User: The target is the HTH La-type RNA-binding domain of the La-related protein 7 homolog from Euplotes aediculatus: SKSPSLTIPKLQKQLEFYFSDANLYNDSFLRKLVLKSGEQRVEIETLLMFKKIRSLLKEHYGENYLILKANNDEYIKFICECVKGSRYIRLTKDKLAIKRKKKFDNRT

The starting design is an antibody Fv: VH: QVQLQQSGPRLVRPSQTLSLTCAISGDSDDDDFPAGSWIRQSPSRGLEWLGRTHPYPGVGDDYAVSVKSRITVNPDTSRNQFTLQLNSVTPEDTALYYCARSLLLPGRISFPFAYWGQGTLVTVSS VL: QSALTQPASVSGSPGQSITISCTGTSSYDSDYFIVSWYQQHPDKAPKVLLYEVNKRPSGVSSRFSGSKSGNTASLTISGLQAEDQADYHCSSLEDDYTIVFGGGTKLTVL

The predicted pose of the binder on its target:
């Protein structure tokens, strides 16, 4: 049997941090992405470029971190698992993006 | 239309640092951030991707293994440009250098280099 | 050399179809081998012809098509024209978002 992944809770916490009020007030890049979208969504494919996300994916997949050579479908599926059960973030209907459960109010 | 304009020296002495700049101009439909790659071309090695950078620190930089110990690619958002610095050059670094930008589209990982600079032939010689 | 292998040269006559191959090393998983193709005329920068194996950017002729079988991608040029004489390069994503190009293929139109 496969061991439970210790990476899932780490990734969930990292994703929740990215979408937190504290981070969005200080992170102009992510704030712009959230505010550009009518749904305040951020594409998972964009998040996969982030160093901390790539590092956690490498930790989880180890020697199998070859999936980036082709496309991101496997990583998107894994990120979707990491979002499940979060009290703060949710997946969009198409499961390609993440949004906050509470709409971001850009009032400082 | 997005245009990439390169600048920098065409002759560099061995052991020195090769520095090139890629300025981005024109309208862009798909990318508001100065990010891009450096690619060089020589008869012996063909096209060789060297590395890329992105202005958002969270994305980070990636470099080809062959040059990783000597290369830095930096964004300059205030001037809408990005730079290449290749340290400790040798005559083997003589090549035609291009800057290039990929098209990033939602829902895919495509890395087509849709925009290319004009190229700068750099000679490394005593 | 490169992790992507292309024939050094190919030739064809006007009106014919030709195919240029790009083969990845055994380290590529065939399900995840994704290739872009570039055309390069002398003294000019490369121009993207295809991405994601078979997708054409706006403005690229439908005479250029792409396919993949296993670790081999193919660029097909139908209705060969004199202006198709150029170098053709394939590229693919390598580990950790790094990129590799094939050695290039010189197409001669006879």
């Amino acid at each position: 049997s496969k061991s439970p992944s210790l990476t899932i809770p780490k990734l969930q916490k990292q994703l929740e941090f990215y979408f937190s009020d504290a981070n969005l007030y200080n992170d102009s890049f992510l704030r712009k992405l959230v505010l550009k979208s009518g749904e305040q969504r951020v594409e998972i494919e964009t998040l996969l470029m982030f160093k901390k996300i790539r590092s956690l994916l490498k930790e989880h997949y180890g020697e199998n971190y070859l999936i980036l050579k082709a496309n991101n479908d496997e990583y998107i599926k894994f990120i979707c698992e990491c979002v499940k059960g979060s009290r703060y973030i949710r997946l969009t209907k198409d499961k390609l993006a993440i949004k906050r459960k509470k709409k971001f109010d850009n009032r400082t | 239309q997005v245009q990439l304009q390169q600048s920098g020296p065409r002759l560099v002495r061995p052991s020195q640092t090769l520095s090139l700049t890629c300025a981005i101009s024109g309208d862009s439909d798909d990318d508001d951030f100065p990010a891009g790659s450096w690619i060089r071309q020589s008869p012996s090695r063909g096209l060789e991707w060297l590395g890329r950078t992105h202005p958002y620190p969270g994305v980070g930089d990636d470099y080809a293994v062959s040059v990783k110990s000597r290369i830095t690619v930096n964004p300059d958002t205030s001037r809408n440009q990005f730079t290449l610095q290749l340290n400790s050059v040798t005559p083997e670094d003589t090549a035609l250098y291009y800057c290039a930008r990929s098209l990033l589209l939602p829902g895919r990982i495509s890395f087509p280099f849709a925009y290319w600079g004009q190229g700068t032939l750099v000679t490394v010689s005593s | 050399q490169s992790a992507l292998t292309q024939p050094a040269s190919v030739s064809g006559s006007p009106g014919q179809s030709i195919t240029i191959s790009c083969t990845g090393t055994s380290s590529y998983d065939s399900d995840y081998f994704i290739v872009s193709w570039y055309q390069q005329h002398p003294d000019k920068a490369p121009k993207v012809l295809l991405y994601e194996v078979n997708k054409r950017p706006s403005g690229v002729s439908s005479r250029f098509s792409g396919s993949k079988s296993g670790n081999t991608a193919s660029l097909t040029i139908s209705g060969l024209q004199a202006e198709d004489q150029a170098d053709y390069h394939c590229s693919s994503l390598e580990d950790d978002y790094t990129i590799v190009f094939g050695g290039g293929t010189k197409l001669t139109v006879l």

How does it sit on the target?

Reply: All structures and outcomes here come from computation, not experiment. Binder residues carry HC (heavy chain) or LC (light chain) and are numbered sequentially along each chain; unprefixed residues are the target's.

HC Phe33, HC His54 and HC Tyr56 gather around Phe29, while HC Val59 and HC Leu104 meet Met49. The backbone of CDR-H2 hydrogen-bonds to Lys51, and that of CDR-H3 to Glu45. HC Asp62 and LC Asp96 form salt bridges with Arg54. This is the initial working design, the reference for each candidate.

User: What does HC Y56V/LC D31M do?

Reply: HC Tyr56 hydrogen-bonds to Asp27 and lies against Phe29 and Phe50; LC Asp31 has no regular partner. The candidate underperforms in silico and is dropped. Its placement is uncertain, but valine lacks the ring and hydroxyl that suit this partly aromatic, partly acidic patch.

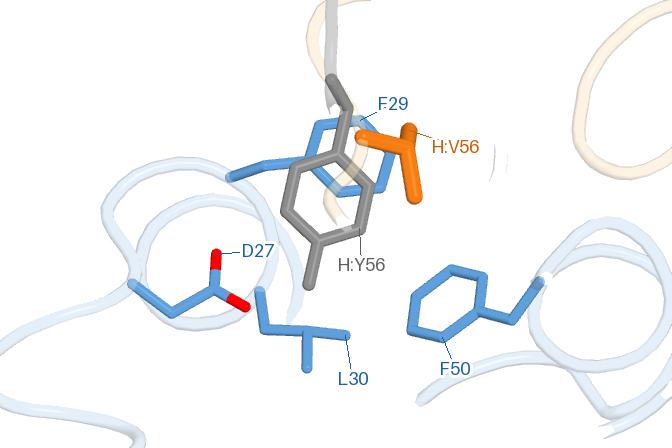
HC Y56V, old side chain gray and new orange, with target Asp27, Phe29 and Phe50 in blue. Here and below, any dashes link polar atoms that lie close in one sampled model; some don't hold up in repeat predictions, and the text doesn't count them.

User: And HC Y56T/LC D95S?

Reply: The same tyrosine goes, along with LC Asp95, which grazes Leu66 and Lys69. Predicted binding is weaker, with no reliable pose. Threonine has a hydroxyl, but is probably too short to stand in for tyrosine.

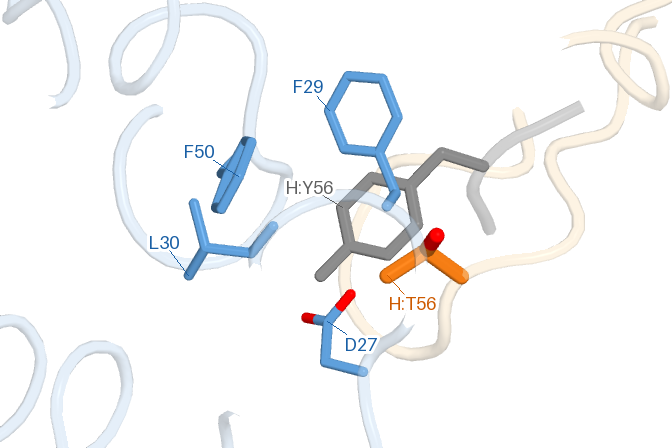
HC Y56T with target Asp27, Phe29 and Phe50.

User: What about HC P57Q/G60W/L104M?

Reply: HC Pro57 bonds to Lys51 through its backbone, HC Gly60 skims that lysine, and HC Leu104 rests on Met49. The swaps are predicted to destabilize the complex. No dependable structure emerges, though losing proline and adding bulk could distort CDR-H2.

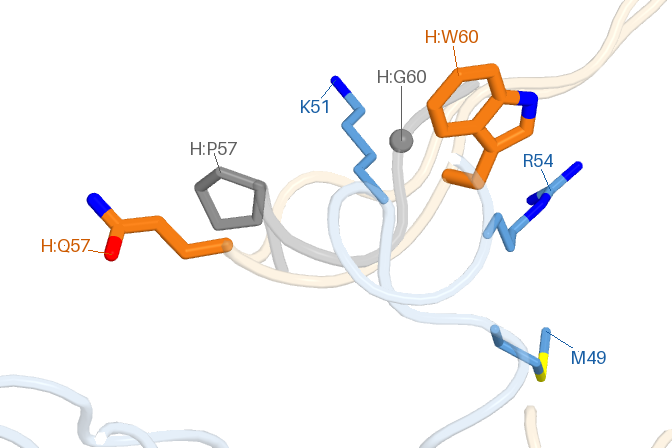
HC P57Q/G60W with target Met49, Lys51 and Arg54.

User: How does HC G60Y/L104S fare?

Reply: It again replaces the glycine near Lys51 and the leucine on Met49, and it underperforms in silico. The new contacts are unresolved; small, polar serine may cover methionine poorly.

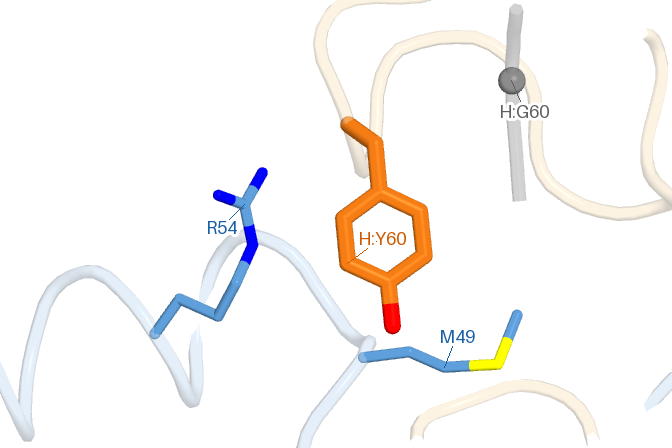
HC G60Y with target Met49 and Arg54, the old binder overlaid on the new pose.

User: And HC F33N/Y56I/G60V/R108N?

Reply: HC Phe33 and HC Tyr56 flank Phe29, HC Gly60 lies near Lys51, and the HC Arg108 backbone bonds to Glu45. Predicted binding is weaker, so the working design stays. The pose is unreliable, but stripping aromatic rings from around Phe29 is a plausible cost.

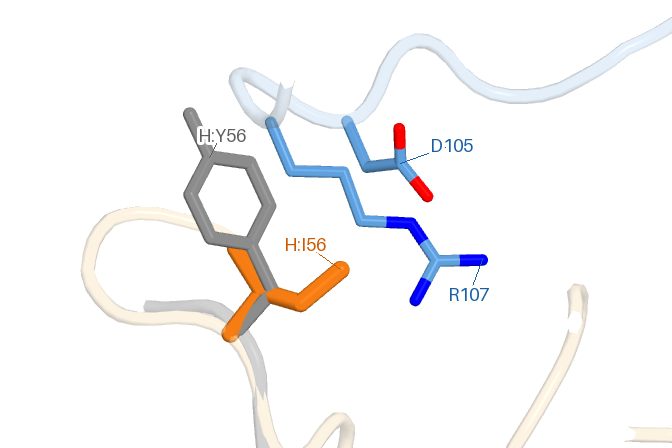
HC Y56I with target Asp105 and Arg107, the old binder overlaid on the new pose.

User: What happens with HC F33H/V59I?

Reply: HC Phe33 touches Phe29, and HC Val59 sits against Met49 and Phe50. This candidate outperforms the working design by far in silico and replaces it. HC Ile59 keeps valine's contacts and also reaches Phe29, while HC His33 has no lasting contact. The extra carbon probably fills the hydrophobic patch better, although neither swap is tested alone.

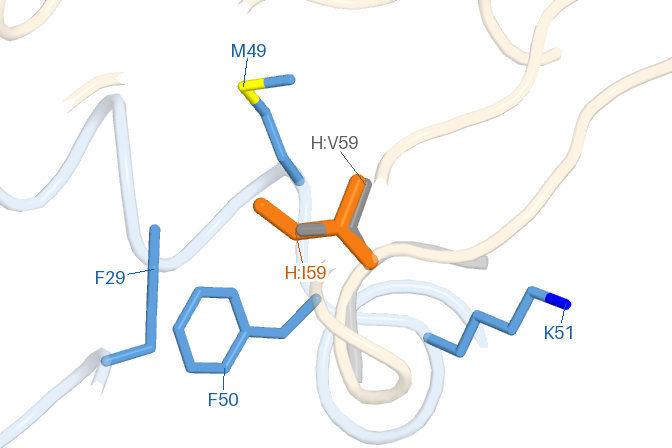
HC V59I with target Phe29, Met49 and Phe50.

User: And HC G60A with LC E94G/D95S/Y97F?

Reply: HC Gly60 brushes Lys51, LC Glu94 has no stable partner, and LC Asp95 now touches Leu66. LC Tyr97 leans on Arg54 and hydrogen-bonds to Asn72. Predicted binding is stronger, and all four swaps carry forward.

In a shifted pose, HC Ala60 touches Arg54 and bonds backbone to backbone with Met49. LC Phe97 meets Arg54, Tyr65, Asn72 and Tyr75, LC Ser95 meets Lys69, and LC Gly94 lies near it. HC Arg108 loses its Glu45 bond. Closer backbone pairing along CDR-H2 may contribute to the gain.

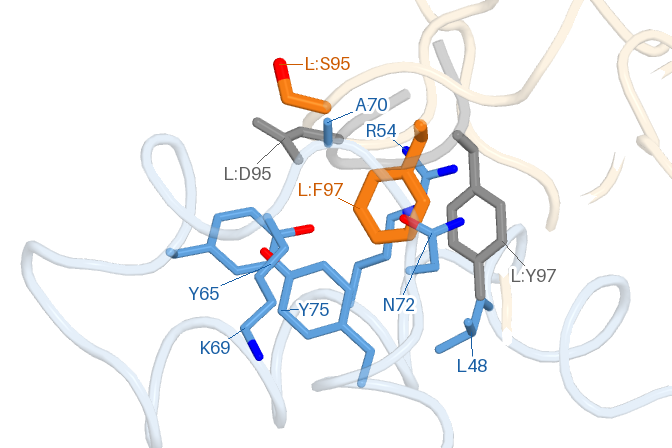
LC D95S/Y97F with target Arg54, Tyr65, Lys69, Asn72 and Tyr75, the old binder overlaid on the new pose.

User: What about HC D31Y/Y56A/A60S with LC F97Q?

Reply: HC Asp31 touches Lys32, HC Tyr56 engages Asp27 and Phe29, and both HC Ala60 and LC Phe97 lie against Arg54. The swaps are predicted to destabilize the complex severely. There is no trustworthy pose, but losing the packing of both rings is a likely cause.

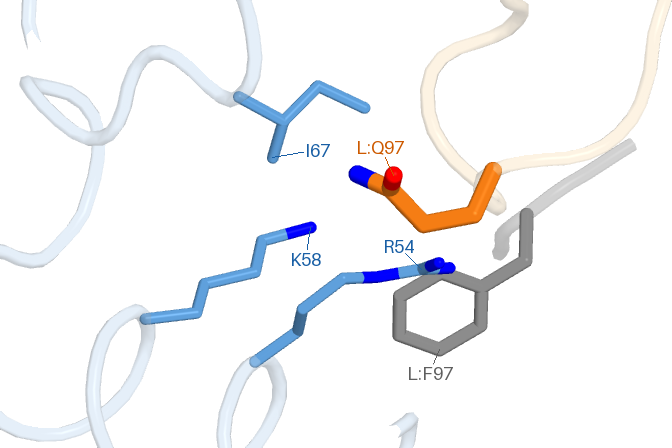
LC F97Q with target Arg54, Lys58 and Ile67, the old binder overlaid on the new pose.

User: And HC H54A/A60L?

Reply: HC His54 rests on Phe29, and HC Ala60 pairs with the Met49 backbone. Predicted binding is much weaker. HC Leu60 keeps that bond and touches Lys51 and Arg54, whereas HC Ala54 loses contact. Removing a ring from Phe29 may be the cost, though leucine's bulk could also matter.

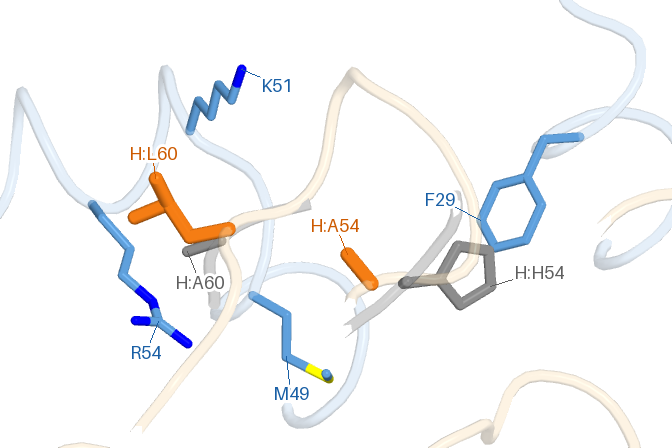
HC H54A/A60L with target Phe29, Met49, Lys51 and Arg54.

User: How does HC H54F/L103R/I109L do?

Reply: HC His54 contacts Phe29, HC Leu103 has no consistent partner, and HC Ile109 now only grazes Glu45. The candidate slightly outperforms in silico and becomes the working design.

The pose moves, bringing HC His33 onto Phe29 and Lys32. HC Phe54 spans Phe29 and Met49, and HC Leu109 touches Met49 while its backbone bonds to Glu45. Better hydrophobic coverage may be partly offset by repulsion between HC Arg103 and nearby Lys36.

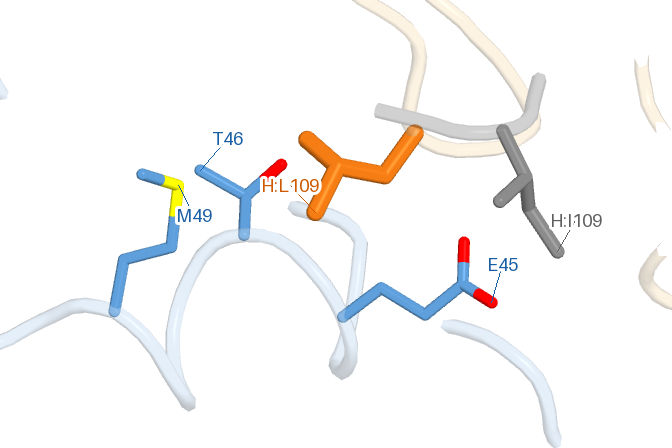
HC I109L with target Glu45, Thr46 and Met49.

User: And HC P55R/L105E with LC D31G?

Reply: None of these residues holds a steady contact. Predicted binding is essentially unchanged, and the swaps are not kept. Their replacements also stay clear of the target. The pose shifts, and new salt bridges to Lys32 and Lys36 perhaps balance lost HC His33 contacts.

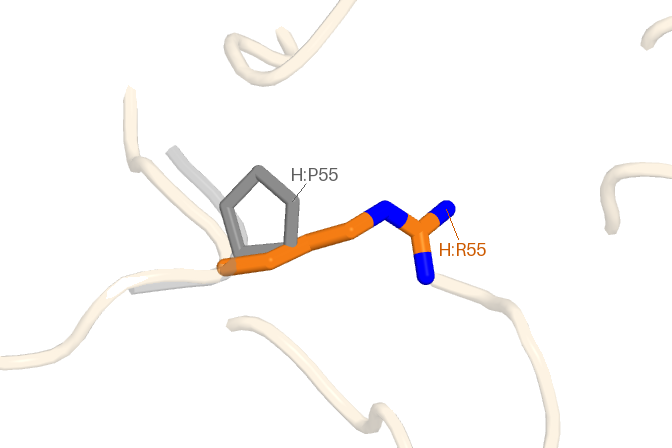
HC P55R, with no target residue near enough to draw.

User: What does HC P106D/LC Y32R do?

Reply: HC Pro106 brushes Lys36, and LC Tyr32 lies against Asp73. The candidate performs about the same in silico, so the working design stands. HC Asp106 contacts Lys36, while LC Arg32 forms salt bridges with Glu45 and Asp73 and bonds to the backbones of Ala70 and Asn71. Heavy-chain contacts lost at Phe29, Leu33 and Phe50 may cancel those gains.

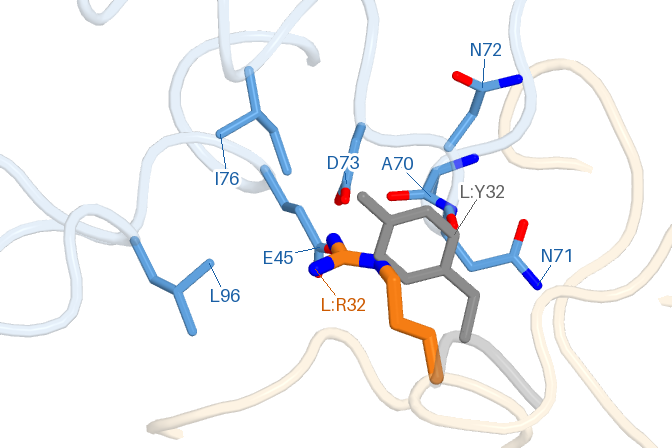
LC Y32R with target Glu45, Ala70, Asn71 and Asp73.

User: And HC H33F/L109I with LC S95Y/F97Y?

Reply: HC His33 hydrogen-bonds to the backbones of Phe29 and Leu33, and HC Leu109 bonds to Glu45. LC Ser95 skims Leu68 and Lys69, while LC Phe97 nestles among Leu48, Met49, Arg54, Ile67 and Leu68. The swaps are predicted to destabilize the complex. Both heavy-chain replacements keep their packing but lose those hydrogen bonds. That may outweigh LC Tyr95 reaching Leu66 and LC Tyr97 bonding to Asn72.

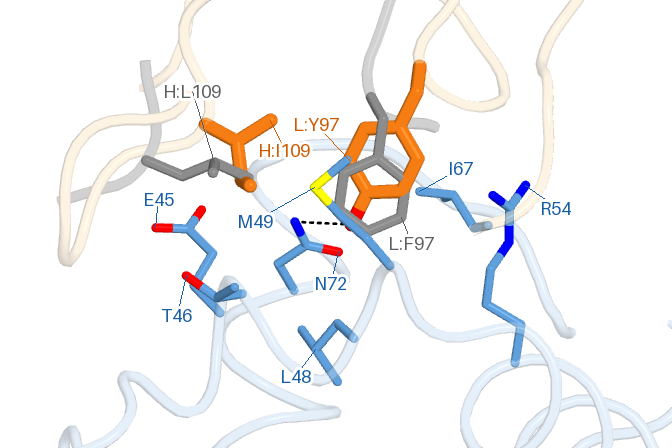
HC L109I/LC F97Y with target Glu45, Met49, Arg54 and Asn72.

User: What about HC P106E/LC Y32F?

Reply: These replace the proline near Lys36 and the tyrosine on Asp73. The candidate underperforms by a wide margin in silico. HC Glu106 hardly reaches Lys36, and LC Phe32 settles against Glu45, Asn72, Ile76 and Leu96. Phenylalanine offers the acidic residues no polar partner, and HC His33 loses its bonds to the target backbone; either could contribute.

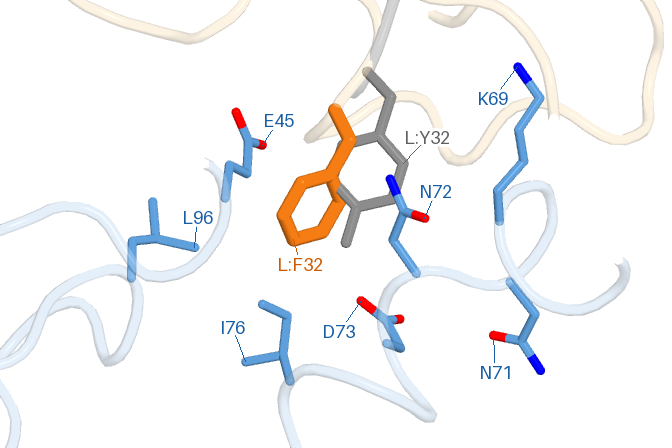
LC Y32F with target Glu45, Asn72, Ile76 and Leu96.

User: And HC G58W/LC S26T?

Reply: HC Gly58 pairs with the Lys51 backbone, and LC Ser26 lightly touches Asn71. Predicted binding is weaker. HC Trp58 keeps the pairing and reaches Asp27, while LC Thr26 has no regular partner. HC His33 again loses its hydrogen bonds, suggesting that the large ring disturbs the neighboring fit.

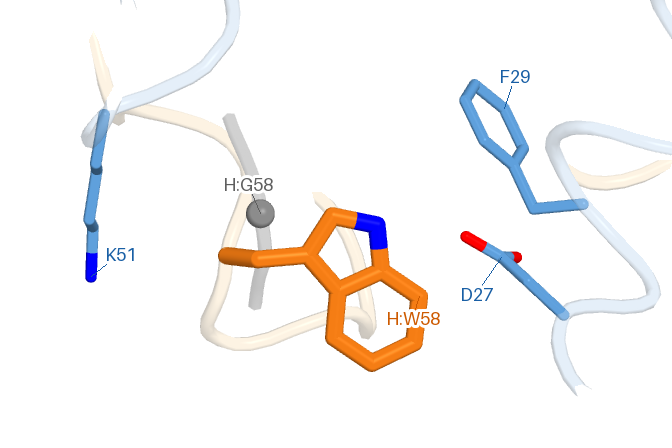
HC G58W with target Asp27, Phe29 and Lys51.

User: How does HC R103E/L109Y fare?

Reply: HC Arg103 sits near the like-charged Lys36, and HC Leu109 fits against Glu45 and Met49. The pair is predicted to destabilize the complex greatly, and no clear pose emerges. Reversing the charge looks helpful on paper, so tyrosine may be too large here, but the effects cannot be separated.

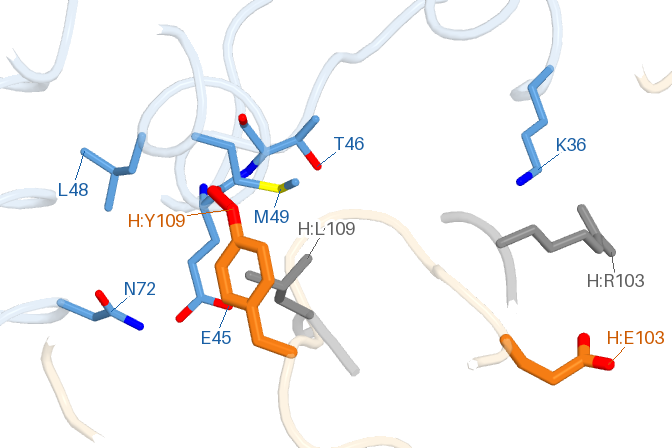
HC R103E/L109Y with target Lys36, Glu45 and Met49.

User: And HC G36W/LC Y32R?

Reply: HC Gly36 makes no lasting contact, and LC Tyr32 rests on Asp73. Predicted binding is stronger, and both swaps are kept. LC Arg32 bridges Glu45 and Asp73 and bonds to the Asn71 backbone, though nearby CDR-L1 contacts are lost. HC Trp36 stays off the target. The same arginine brings no net gain alongside HC P106D, so either that swap offsets it or tryptophan helps from within the antibody. The contacts do not settle which.

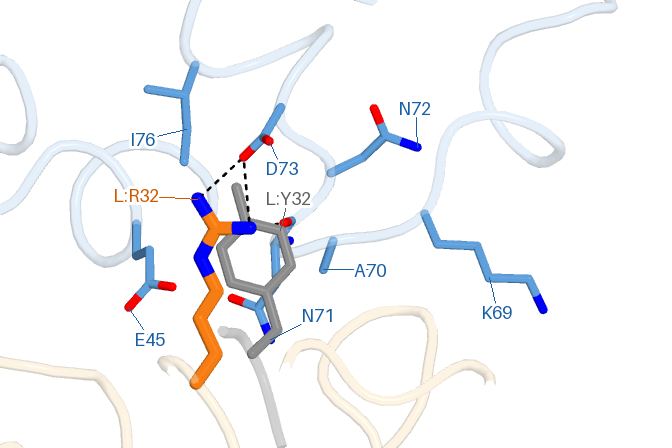
LC Y32R with target Glu45, Asn71 and Asp73.

User: Which design is best overall, and what does this target want?

Reply: The best carries HC F33H/G36W/H54F/V59I/G60A/L103R/I109L and LC Y32R/E94G/D95S/Y97F, and far outperforms the start in silico: VH: QVQLQQSGPRLVRPSQTLSLTCAISGDSDDDDHPAWSWIRQSPSRGLEWLGRTFPYPGIADDYAVSVKSRITVNPDTSRNQFTLQLNSVTPEDTALYYCARSRLLPGRLSFPFAYWGQGTLVTVSS VL: QSALTQPASVSGSPGQSITISCTGTSSYDSDRFIVSWYQQHPDKAPKVLLYEVNKRPSGVSSRFSGSKSGNTASLTISGLQAEDQADYHCSSLGSDFTIVFGGGTKLTVL

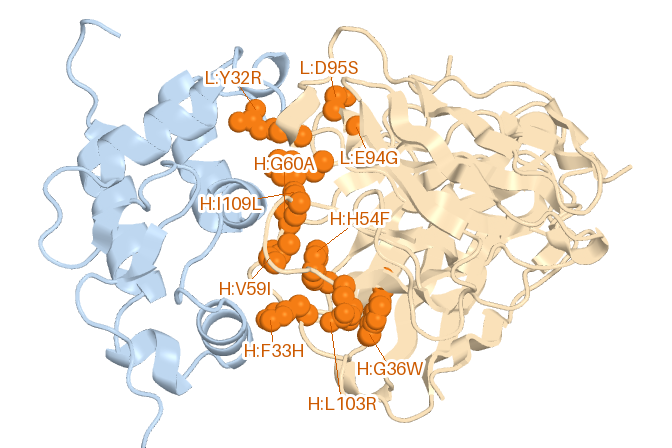
The final complex, target pale blue and binder pale orange, with side chains that differ from the start as orange spheres.

The predictions favor close hydrophobic coverage of Phe29, Met49 and Phe50, using aromatic rings at HC Phe54 and LC Phe97 and branched aliphatic side chains at HC Ile59, HC Leu104 and HC Leu109. At the edge of that patch, they favor rings that also hydrogen-bond: HC Tyr56 to Asp27, and HC His33 to the target backbone.

Small residues, HC Gly58 and HC Ala60, suit the stretch that pairs with the backbones of Lys51 and Met49. Complementary charges surround it, with HC Asp32 facing Lys32, HC Asp62 facing Arg54, HC Arg108 facing Glu45, and LC Arg32 between Glu45 and Asp73.

The predictions argue against removing the rings at HC 54, HC 56 or LC 97, placing bulky residues at HC 58 or HC 60, and using tyrosine at HC 109 or phenylalanine at LC 32. Because the swaps come in groups, each preference for a single position remains an inference.